# Substitutions in an antibody Fv against a Parabacteroides integrase-like domain

The binder covers a largely helical surface and an adjoining loop on a phage integrase SAM-like domain-containing protein from Parabacteroides. This patch is rich in arginine and tyrosine.

Target sequence: MDEKDLVEGIREYISLLQKEGRYSSAKSYQDAMNSFIRYSGTDRIPYTYINKDTLRRYEAYLLEKGCMRNTVSTYIRRLRCIY

Starting Fv: VH: EVQLVQSGAEVKKPGASVKVSCKASGYTFTDYLMYWVRQAPGQGLEWIGEISSYDGETNFNEKFKSRATLTVDTSTSTAYLELSSLRSEDTAVYYCARYDSEGYWGQGTLVTVSS VL: DIQMTQSPSSLSASVGDRVTITCKASQNIDFFLAWFQQKPGKAPKGLIYSASSLASGVPSRFSGSGSGTDFTLTISSLQPEDFATYYCQQTGFGTITFGQGTKVEIK

Predicted structure:
């Protein structure tokens, strides 16, 4: 029904960071979230989808699109932090 | 309730530009990407591009990249599509859609390009 | 570019029939596929996301299956309100492409 998923988790954390005045961190999580939604084509991403294999496929996608290695590492870290 | 309400129909001459608005309500505008699709009469759906309502970053179908501009105004929760150098084949219904699993779409905006 | 091919282009069916529509991707798209319903003069309406998950408020007679390159939308018992055009949509990998549509008509 209304089970929490990755995107909901990220949005809640962004809201917390903004309340704490940590706007740089909030933007970093927003960027990672947007990147993953573009990759998956959906805002409903169950936590069970996230594992080593799926993150590795996502990482490969980002590198193939020409994202810098630092950007890729940051996006993966942000997703793992929520997971 | 989530709603995407688009601006009214437009009639344009070849070579002109058109700007279509899409006003969002019922959700946190900056939480979702918005994308634009068009449908020529009797034809299927064609993706134009997408924009992050959070920071304005865009991604385009190569076909439209040189002529399309996507923007957002977060103070009014409104997304905009501008298409320049219009041709008769640009005659279509233009839709905004929220980039999500629920599939919320605007009602469509007919743009007619004729001499 | 990823290309999406739907089959059939149109079909005729009676109320109560089981209807199956297929969508084939030109390359592996994992489960990043959605299905939409569109009635004449109306905007598309979301039915299925992530290949098999029902969007909110969609009747359980609609189901989706498949992954990789081959996907199926099934209507288990067609209702009068289901006569429409159905589109599949590739939703991932930073691009969006649509199948050409399948028109479901009354027999």
């Amino acid at each position: 029904m209304d089970e929490k998923d990755l995107v909901e988790g990220i949005r809640e954390y962004i809201s917390l960071l903004q309340k704490e005045g940590r706007y740089s961190s909030a933007k970093s999580y927003q960027d990672a979230m947007n990147s993953f939604i573009r990759y998956s084509g959906t805002d409903r991403i169950p936590y069970t989808y996230i594992n080593k294999d799926t993150l590795r496929r996502y990482e490969a996608y980002l590198l193939e699109k020409g994202c810098m290695r630092n950007t890729v590492s940051t996006y993966i870290r942000r997703l793992r932090c929520i997971y | 309730e989530v709603q995407l309400v688009q601006s009214g129909a437009e009639v344009k001459k070849p070579g002109a530009s058109v700007k279509v608005s899409c006003k969002a309500s019922g959700y946190t505008f900056t939480d979702y990407l918005m994308y634009w699709v068009r449908q020529a009469p009797g034809q299927g759906l064609e993706w134009i591009g997408e924009i992050s309502s959070y920071d304005g970053e865009t991604n385009f179908n190569e076909k439209f990249k040189s002529r399309a501009t996507l923007t957002v105004d977060t103070s009014t929760s409104t997304a905009y599509l501008e298409l320049s150098s219009l041709r008769s084949e640009d005659t279509a219904v233009y839709y905004c859609a929220r980039y999500d699993s629920e599939g919320y779409w605007g009602q469509g905006t007919l743009v007619t390009v004729s001499s | 570019d990823i290309q999406m091919t739907q089959s059939p282009s149109s079909l005729s069916a009676s109320v109560g029939d089981r209807v199956t529509i297929t969508c084939k991707a030109s390359q592996n798209i994992d489960f990043f596929l959605a299905w939409f319903q569109q009635k004449p003069g109306k905007a598309p309406k979301g039915l299925i996301y992530s290949a098999s998950s029902l969007a909110s408020g969609v009747p359980s007679r609609f189901s989706g299956s498949g992954s990789g390159t081959d996907f199926t939308l099934t209507i288990s018992s067609l209702q009068p309100e289901d006569f429409a055009t159905y589109y599949c949509q590739q939703t991932g990998f930073g691009t969006i492409t649509f199948g050409q549509g399948t028109k479901v008509e009354i027999k």

All structures, and all effects on binding, are computed rather than measured. Numbering is sequential along each chain; binder residues are marked heavy or light, and unmarked residues belong to the target.

Initially, the heavy chain meets Arg11, the helix from Lys27 to Arg38 and the loop from Gly41 to Arg44. The light chain shares that loop and extends over Tyr39, Tyr49, Arg57 and Tyr61. Each step modifies the parent sequence, the best design so far.

## Heavy S52D and Y99L

What heavy S52D and Y99L do is reduce predicted binding. In the parent, heavy Ser52 hydrogen-bonds to Asn34, and heavy Tyr99 rests against Ile37 and Gly41. The variant cannot be placed reliably, so the cause is unresolved. Neither substitution is kept.

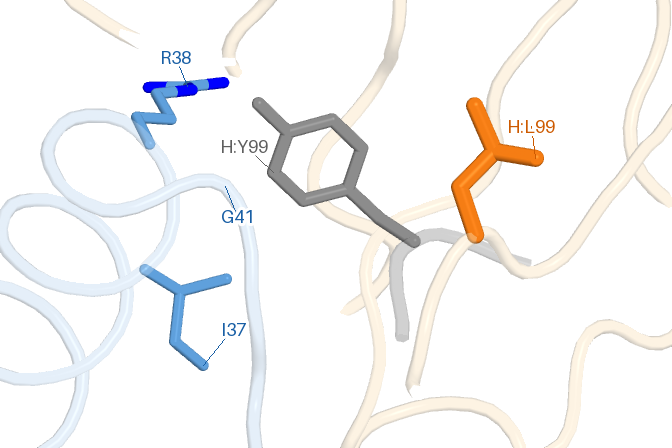
Heavy Y99L overlaid on the parent pose near Ile37, Arg38 and Gly41, with the old side chain gray, the new orange and target residues blue. Each close-up shows one of several predicted models, with close polar atoms joined by dashes; a bond that most other predictions lack is treated as absent in the text.

## Heavy L33F and E57D

For heavy L33F with E57D, the computed verdict is stabilizing for binding. Heavy Phe33 keeps leucine's contact with Arg38 and also reaches Asn34. Heavy Asp57 retains a backbone hydrogen bond to Arg38 and adds a salt bridge. Broader packing and charge pairing may both help, and the pair is carried forward.

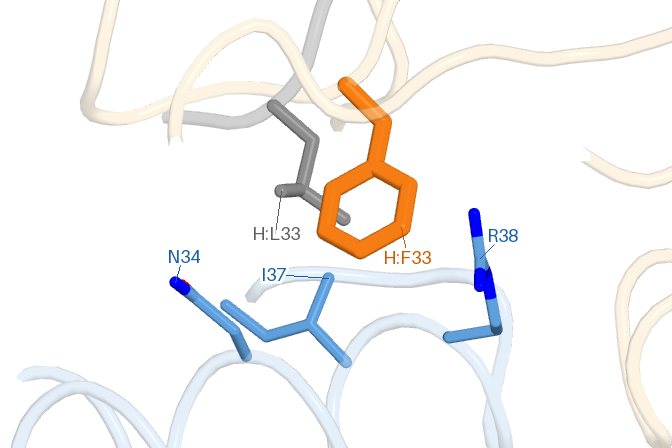
Heavy L33F with Asn34, Ile37 and Arg38.

## Heavy D31Y and D57V, light Y49E

Against the parent sequence, heavy D31Y and D57V with light Y49E are predicted to bind worse. The heavy substitutions remove salt bridges to Arg11 and Arg38, a plausible cost on this basic surface. Light Glu49 trades packing against Arg44 for a hydrogen bond to Thr42. The parent stands.

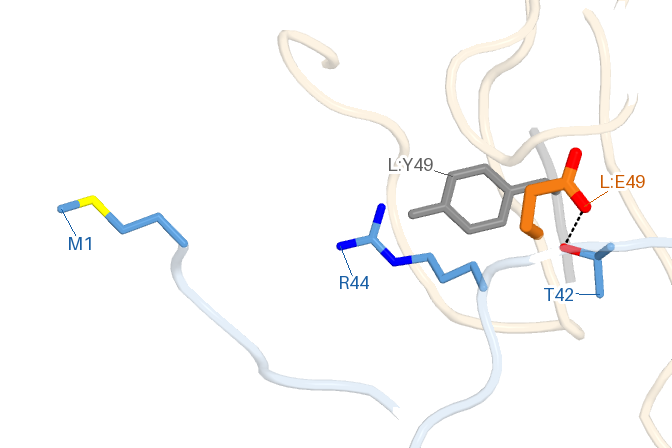
Light Y49E with Met1, Thr42 and Arg44.

## Heavy F33D

The expected effect of heavy F33D is much weaker binding, and it is discarded. No dependable pose emerges, but a carboxylate apparently cannot replace the ring lying against Asn34 and Arg38, despite the nearby positive charge.

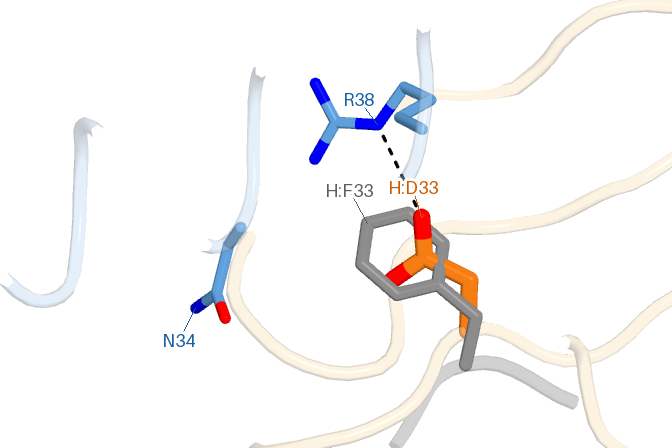
Heavy F33D with Asn34 and Arg38.

## Light Y49I and T91L

Together, light Y49I and T91L reduce predicted binding and are dropped. Their respective contacts with Arg44 and Gly41 persist. Light Leu91, however, lacks the hydroxyl that bonded to the Ser40 backbone, which may contribute to the decline.

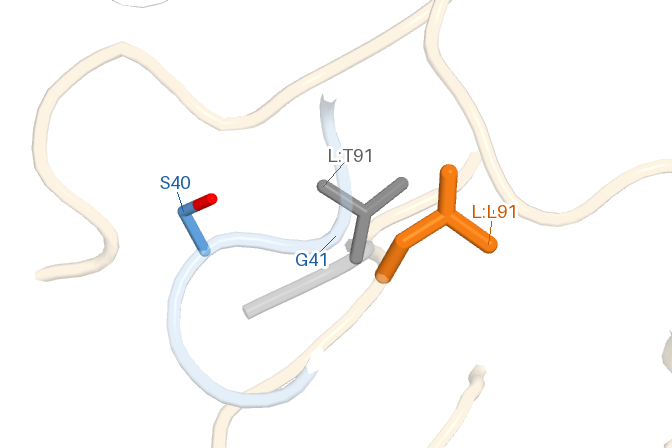
Light T91L with Ser40 and Gly41.

## Light T91H

For light T91H, the modelled verdict is stabilizing for binding. Like threonine, histidine bonds to the Ser40 backbone and touches Gly41, but it adds hydrogen bonding to Gly41 and packing against Thr42. A polar ring seems well suited to this exposed backbone, and it joins the parent sequence.

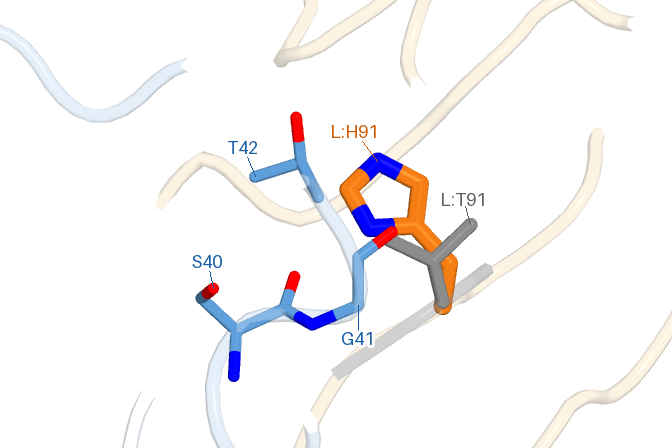
Light T91H with Ser40, Gly41 and Thr42.

## Light F32S, S50E and F93Y

Relative to the parent, light F32S, S50E and F93Y give far worse predicted binding and are dropped. Beforehand, light Phe32 contacts Tyr39, Ser40 and Tyr49, light Phe93 contacts Tyr39 and Tyr61, and light Ser50 only grazes the loop. Lost aromatic packing is a possible cause, but the variant's placement is uncertain.

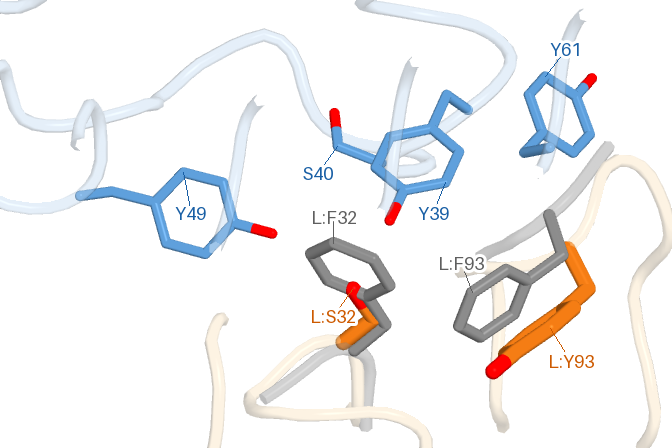
Light F93Y and F32S overlaid on the parent pose near Tyr39, Ser40, Tyr49 and Tyr61.

## Heavy F33L, light D30F and G94D

The expected effect of heavy F33L with light D30F and G94D is much weaker binding. The changes remove the ring against Asn34, Ile37 and Arg38, the acid paired with Arg57, and the glycine bonded to the Arg38 backbone. No trustworthy pose shows which matters most. The parent is retained.

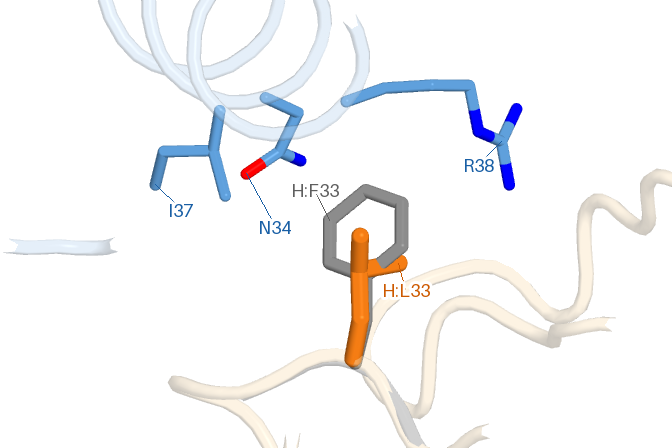
Heavy F33L overlaid on the parent pose near Asn34, Ile37 and Arg38.

## Heavy Y99K, light L33V and G92M

What heavy Y99K with light L33V and G92M does is greatly boost predicted binding. Light Met92 settles against Tyr39, which glycine hardly reached. Heavy Lys99 still touches Gly41 but gives up tyrosine's contacts with Ile37 and Arg38, while light position 33 has no persistent target contact before or after.

Elsewhere, heavy Tyr54 gains hydrogen bonds to target Lys27 and Asp31, and heavy Asp55 to Asn34, so some benefit may be indirect. All three substitutions are carried forward, their separate contributions unknown.

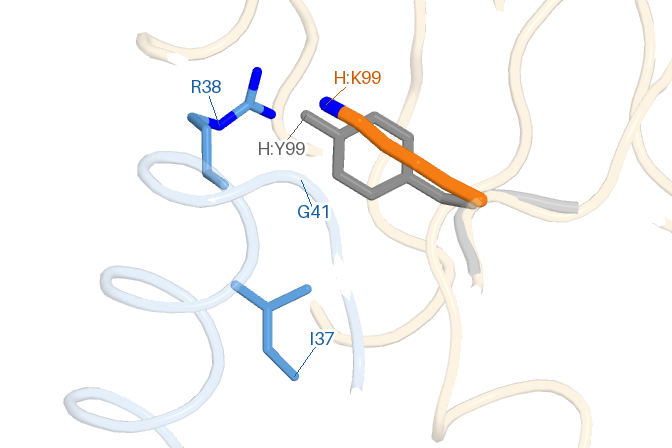
Heavy Y99K with Ile37, Arg38 and Gly41.

## Heavy D100P, light D30E and S50G

For heavy D100P with light D30E and S50G, the computed verdict is strongly destabilizing for binding. In the parent, light Asp30 engages target Tyr49 and Arg57, while the other two sites make only glancing contact. Altered loop geometry or the longer acid could be responsible, though no reliable pose confirms either. None is kept.

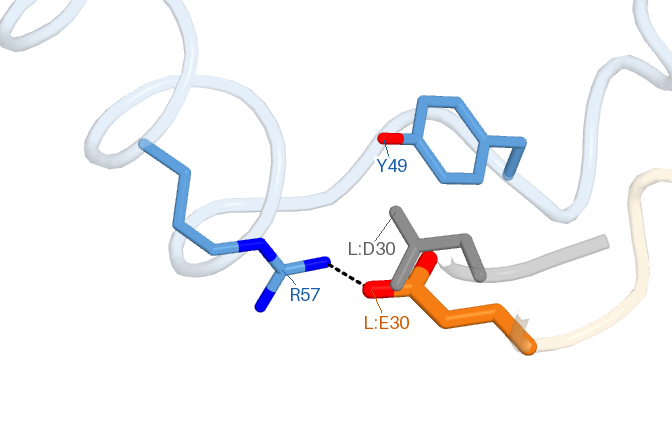
Light D30E with target Tyr49 and Arg57.

## Heavy D100S and S101A

Compared with the parent, heavy D100S and S101A are predicted to bind better, and both are adopted. Heavy Ala101 loses serine's side-chain bond to Asp43 but keeps the backbone bond and the Arg44 contact, and heavy Tyr32 now bonds to Asp43. Heavy Ser100 remains peripheral, although removing an acid near Asp43 may ease repulsion.

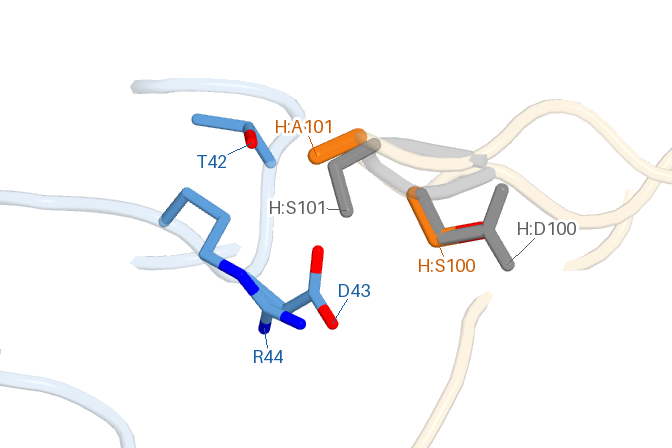
Heavy S101A and D100S with Thr42, Asp43 and Arg44.

## Heavy D31V, S52E and S100R

Heavy D31V, S52E and S100R are expected to make binding much weaker. Heavy Val31 forfeits the Arg11 salt bridge. Heavy Glu52 keeps the Asn34 bond and pairs with Arg38, but heavy Glu50 loses that pairing. Heavy Arg100 reaches Asp43 while bringing positive charge near Arg44. These electrostatic costs may accumulate, and the parent stands.

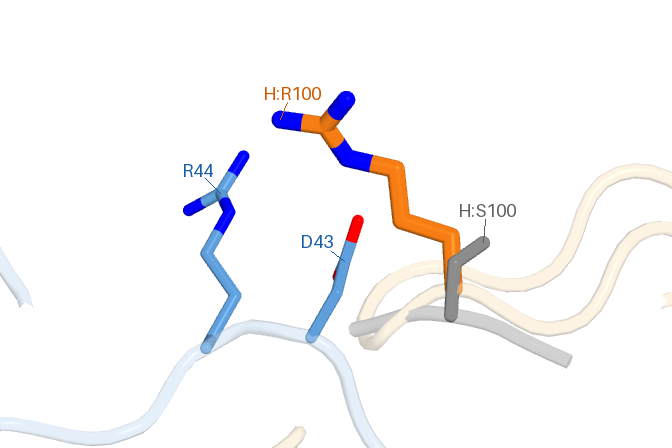
Heavy S100R with Asp43 and Arg44.

## Light N28Y

Light N28Y essentially leaves predicted binding as it was and is not adopted. Both side chains merely brush Arg57, suggesting that this edge position contributes little.

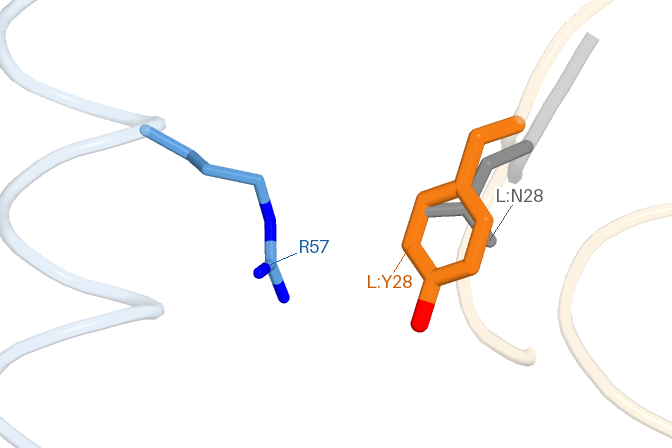
Light N28Y with Arg57.

## Heavy Y32K and S100A

For heavy Y32K with S100A, the modelled verdict is roughly neutral. Heavy Lys32 replaces tyrosine's hydrogen bond and packing at Asp43 with a salt bridge, perhaps an even exchange. Heavy Ala100 stays at the margin. The parent is unchanged.

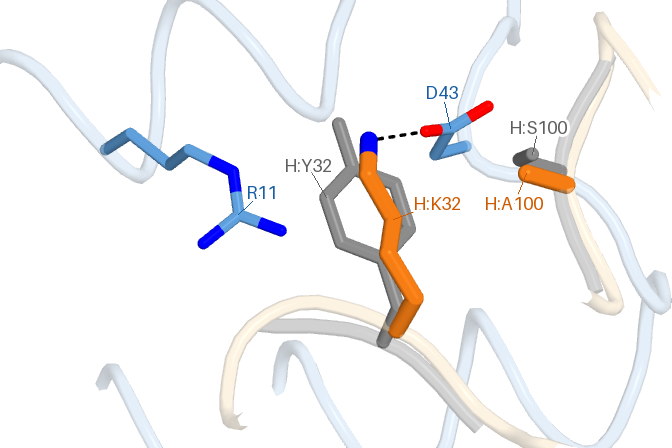
Heavy Y32K and S100A with Arg11 and Asp43.

## Heavy D57M and K99R, light F32I

Against the parent, heavy D57M and K99R with light F32I give far worse computed binding. Heavy Met57 loses the salt bridge and hydrogen bond to Arg38, while heavy Arg99 still touches Gly41. Light Ile32 only skims Ser40 and Thr42 and no longer reaches Ile45 or Tyr49. Losses on either chain could explain the decline. None is kept.

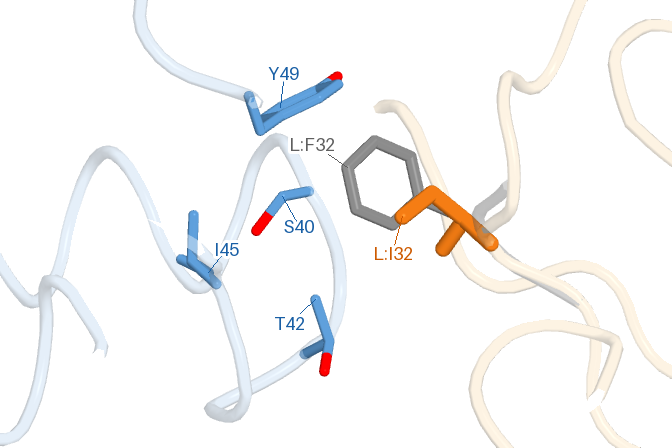
Light F32I with target Ser40, Thr42, Ile45 and Tyr49.

## Light F32Y and G94D

The expected effect of light F32Y with G94D is much weaker binding. Light Tyr32 gains Tyr39 but leaves Ile45 and Tyr49, and light Asp30 also loses target Tyr49. Light Asp94 keeps the Arg38 backbone bond, adding a hydrogen bond to Tyr61 and a salt bridge to Lys65. These gains apparently do not compensate, and both substitutions are dropped.

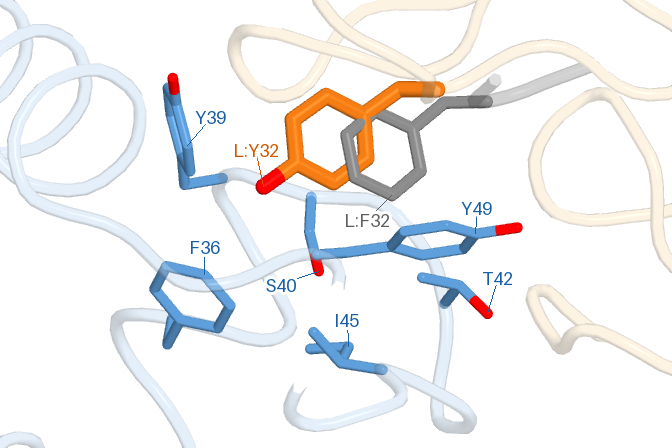
Light F32Y with target Phe36, Tyr39, Ser40, Thr42, Ile45 and Tyr49.

## Light G94P

What light G94P does is sharply reduce predicted binding. The backbone bond to Arg38 disappears, the Fv shifts, and heavy-chain contacts with Asn34, Ile37 and Arg38 are lost. Proline has no amide hydrogen and restricts the backbone, which probably explains the disruption. Glycine stays.

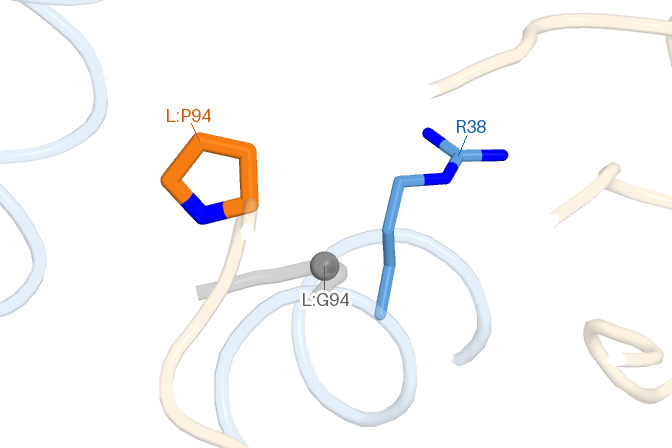
Light G94P with Arg38.

## Light F93M

For light F93M, the computed verdict is about neutral. Methionine preserves the backbone bond to Tyr39 and the packing against Tyr39 and Tyr61, so an aromatic ring seems dispensable here. The parent is retained.

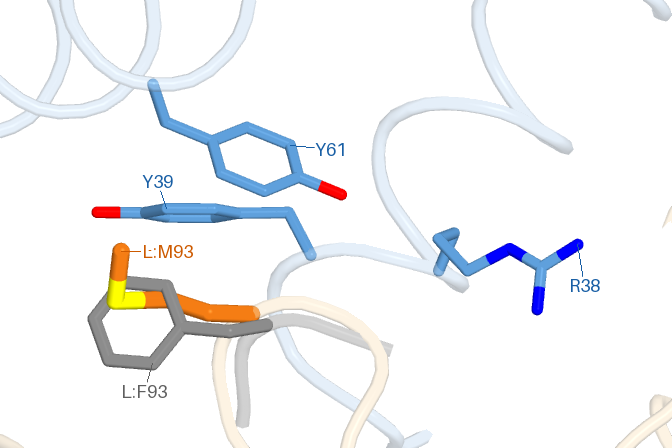
Light F93M with Arg38, Tyr39 and Tyr61.

## The resulting design and the target's preferences

The best design carries heavy L33F, E57D, Y99K, D100S and S101A with light L33V, T91H and G92M. Its interface is modelled with confidence, and it is predicted to bind far better than the starting Fv.

Final Fv: VH: EVQLVQSGAEVKKPGASVKVSCKASGYTFTDYFMYWVRQAPGQGLEWIGEISSYDGDTNFNEKFKSRATLTVDTSTSTAYLELSSLRSEDTAVYYCARKSAEGYWGQGTLVTVSS VL: DIQMTQSPSSLSASVGDRVTITCKASQNIDFFVAWFQQKPGKAPKGLIYSASSLASGVPSRFSGSGSGTDFTLTISSLQPEDFATYYCQQHMFGTITFGQGTKVEIK

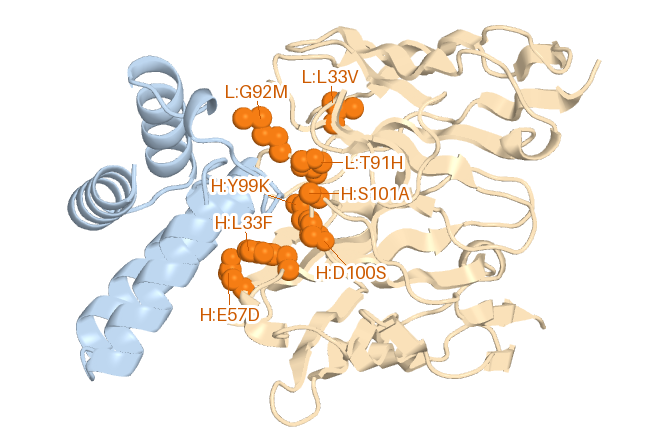
The final complex, with the target pale blue, the binder pale orange and side chains that differ from the start as orange spheres.

The predictions favor surrounding Arg38 with phenylalanine at heavy 33, acids at heavy 50 and 57, and the backbone of light Gly94. Heavy Ser52, Tyr54 and Asp55 supply hydrogen bonds along the same helix, while heavy Asp31 and light Asp30 pair with Arg11 and Arg57.

Along the target loop, they favor a hydrogen-bonding histidine at light 91 and small, uncharged residues at heavy 100 and 101. The target's tyrosines are best met by sizeable hydrophobic side chains: light Phe31 and Phe32, and phenylalanine or methionine at light 93. Light Met92, light Val33 and heavy Lys99 are supported only as a group.

The clearest choices to avoid are aspartate at heavy 33 and proline at light 94. Combined substitutions also argue, less directly, against replacing light Phe32, removing acids paired with arginines, or placing positive charge beside Arg44.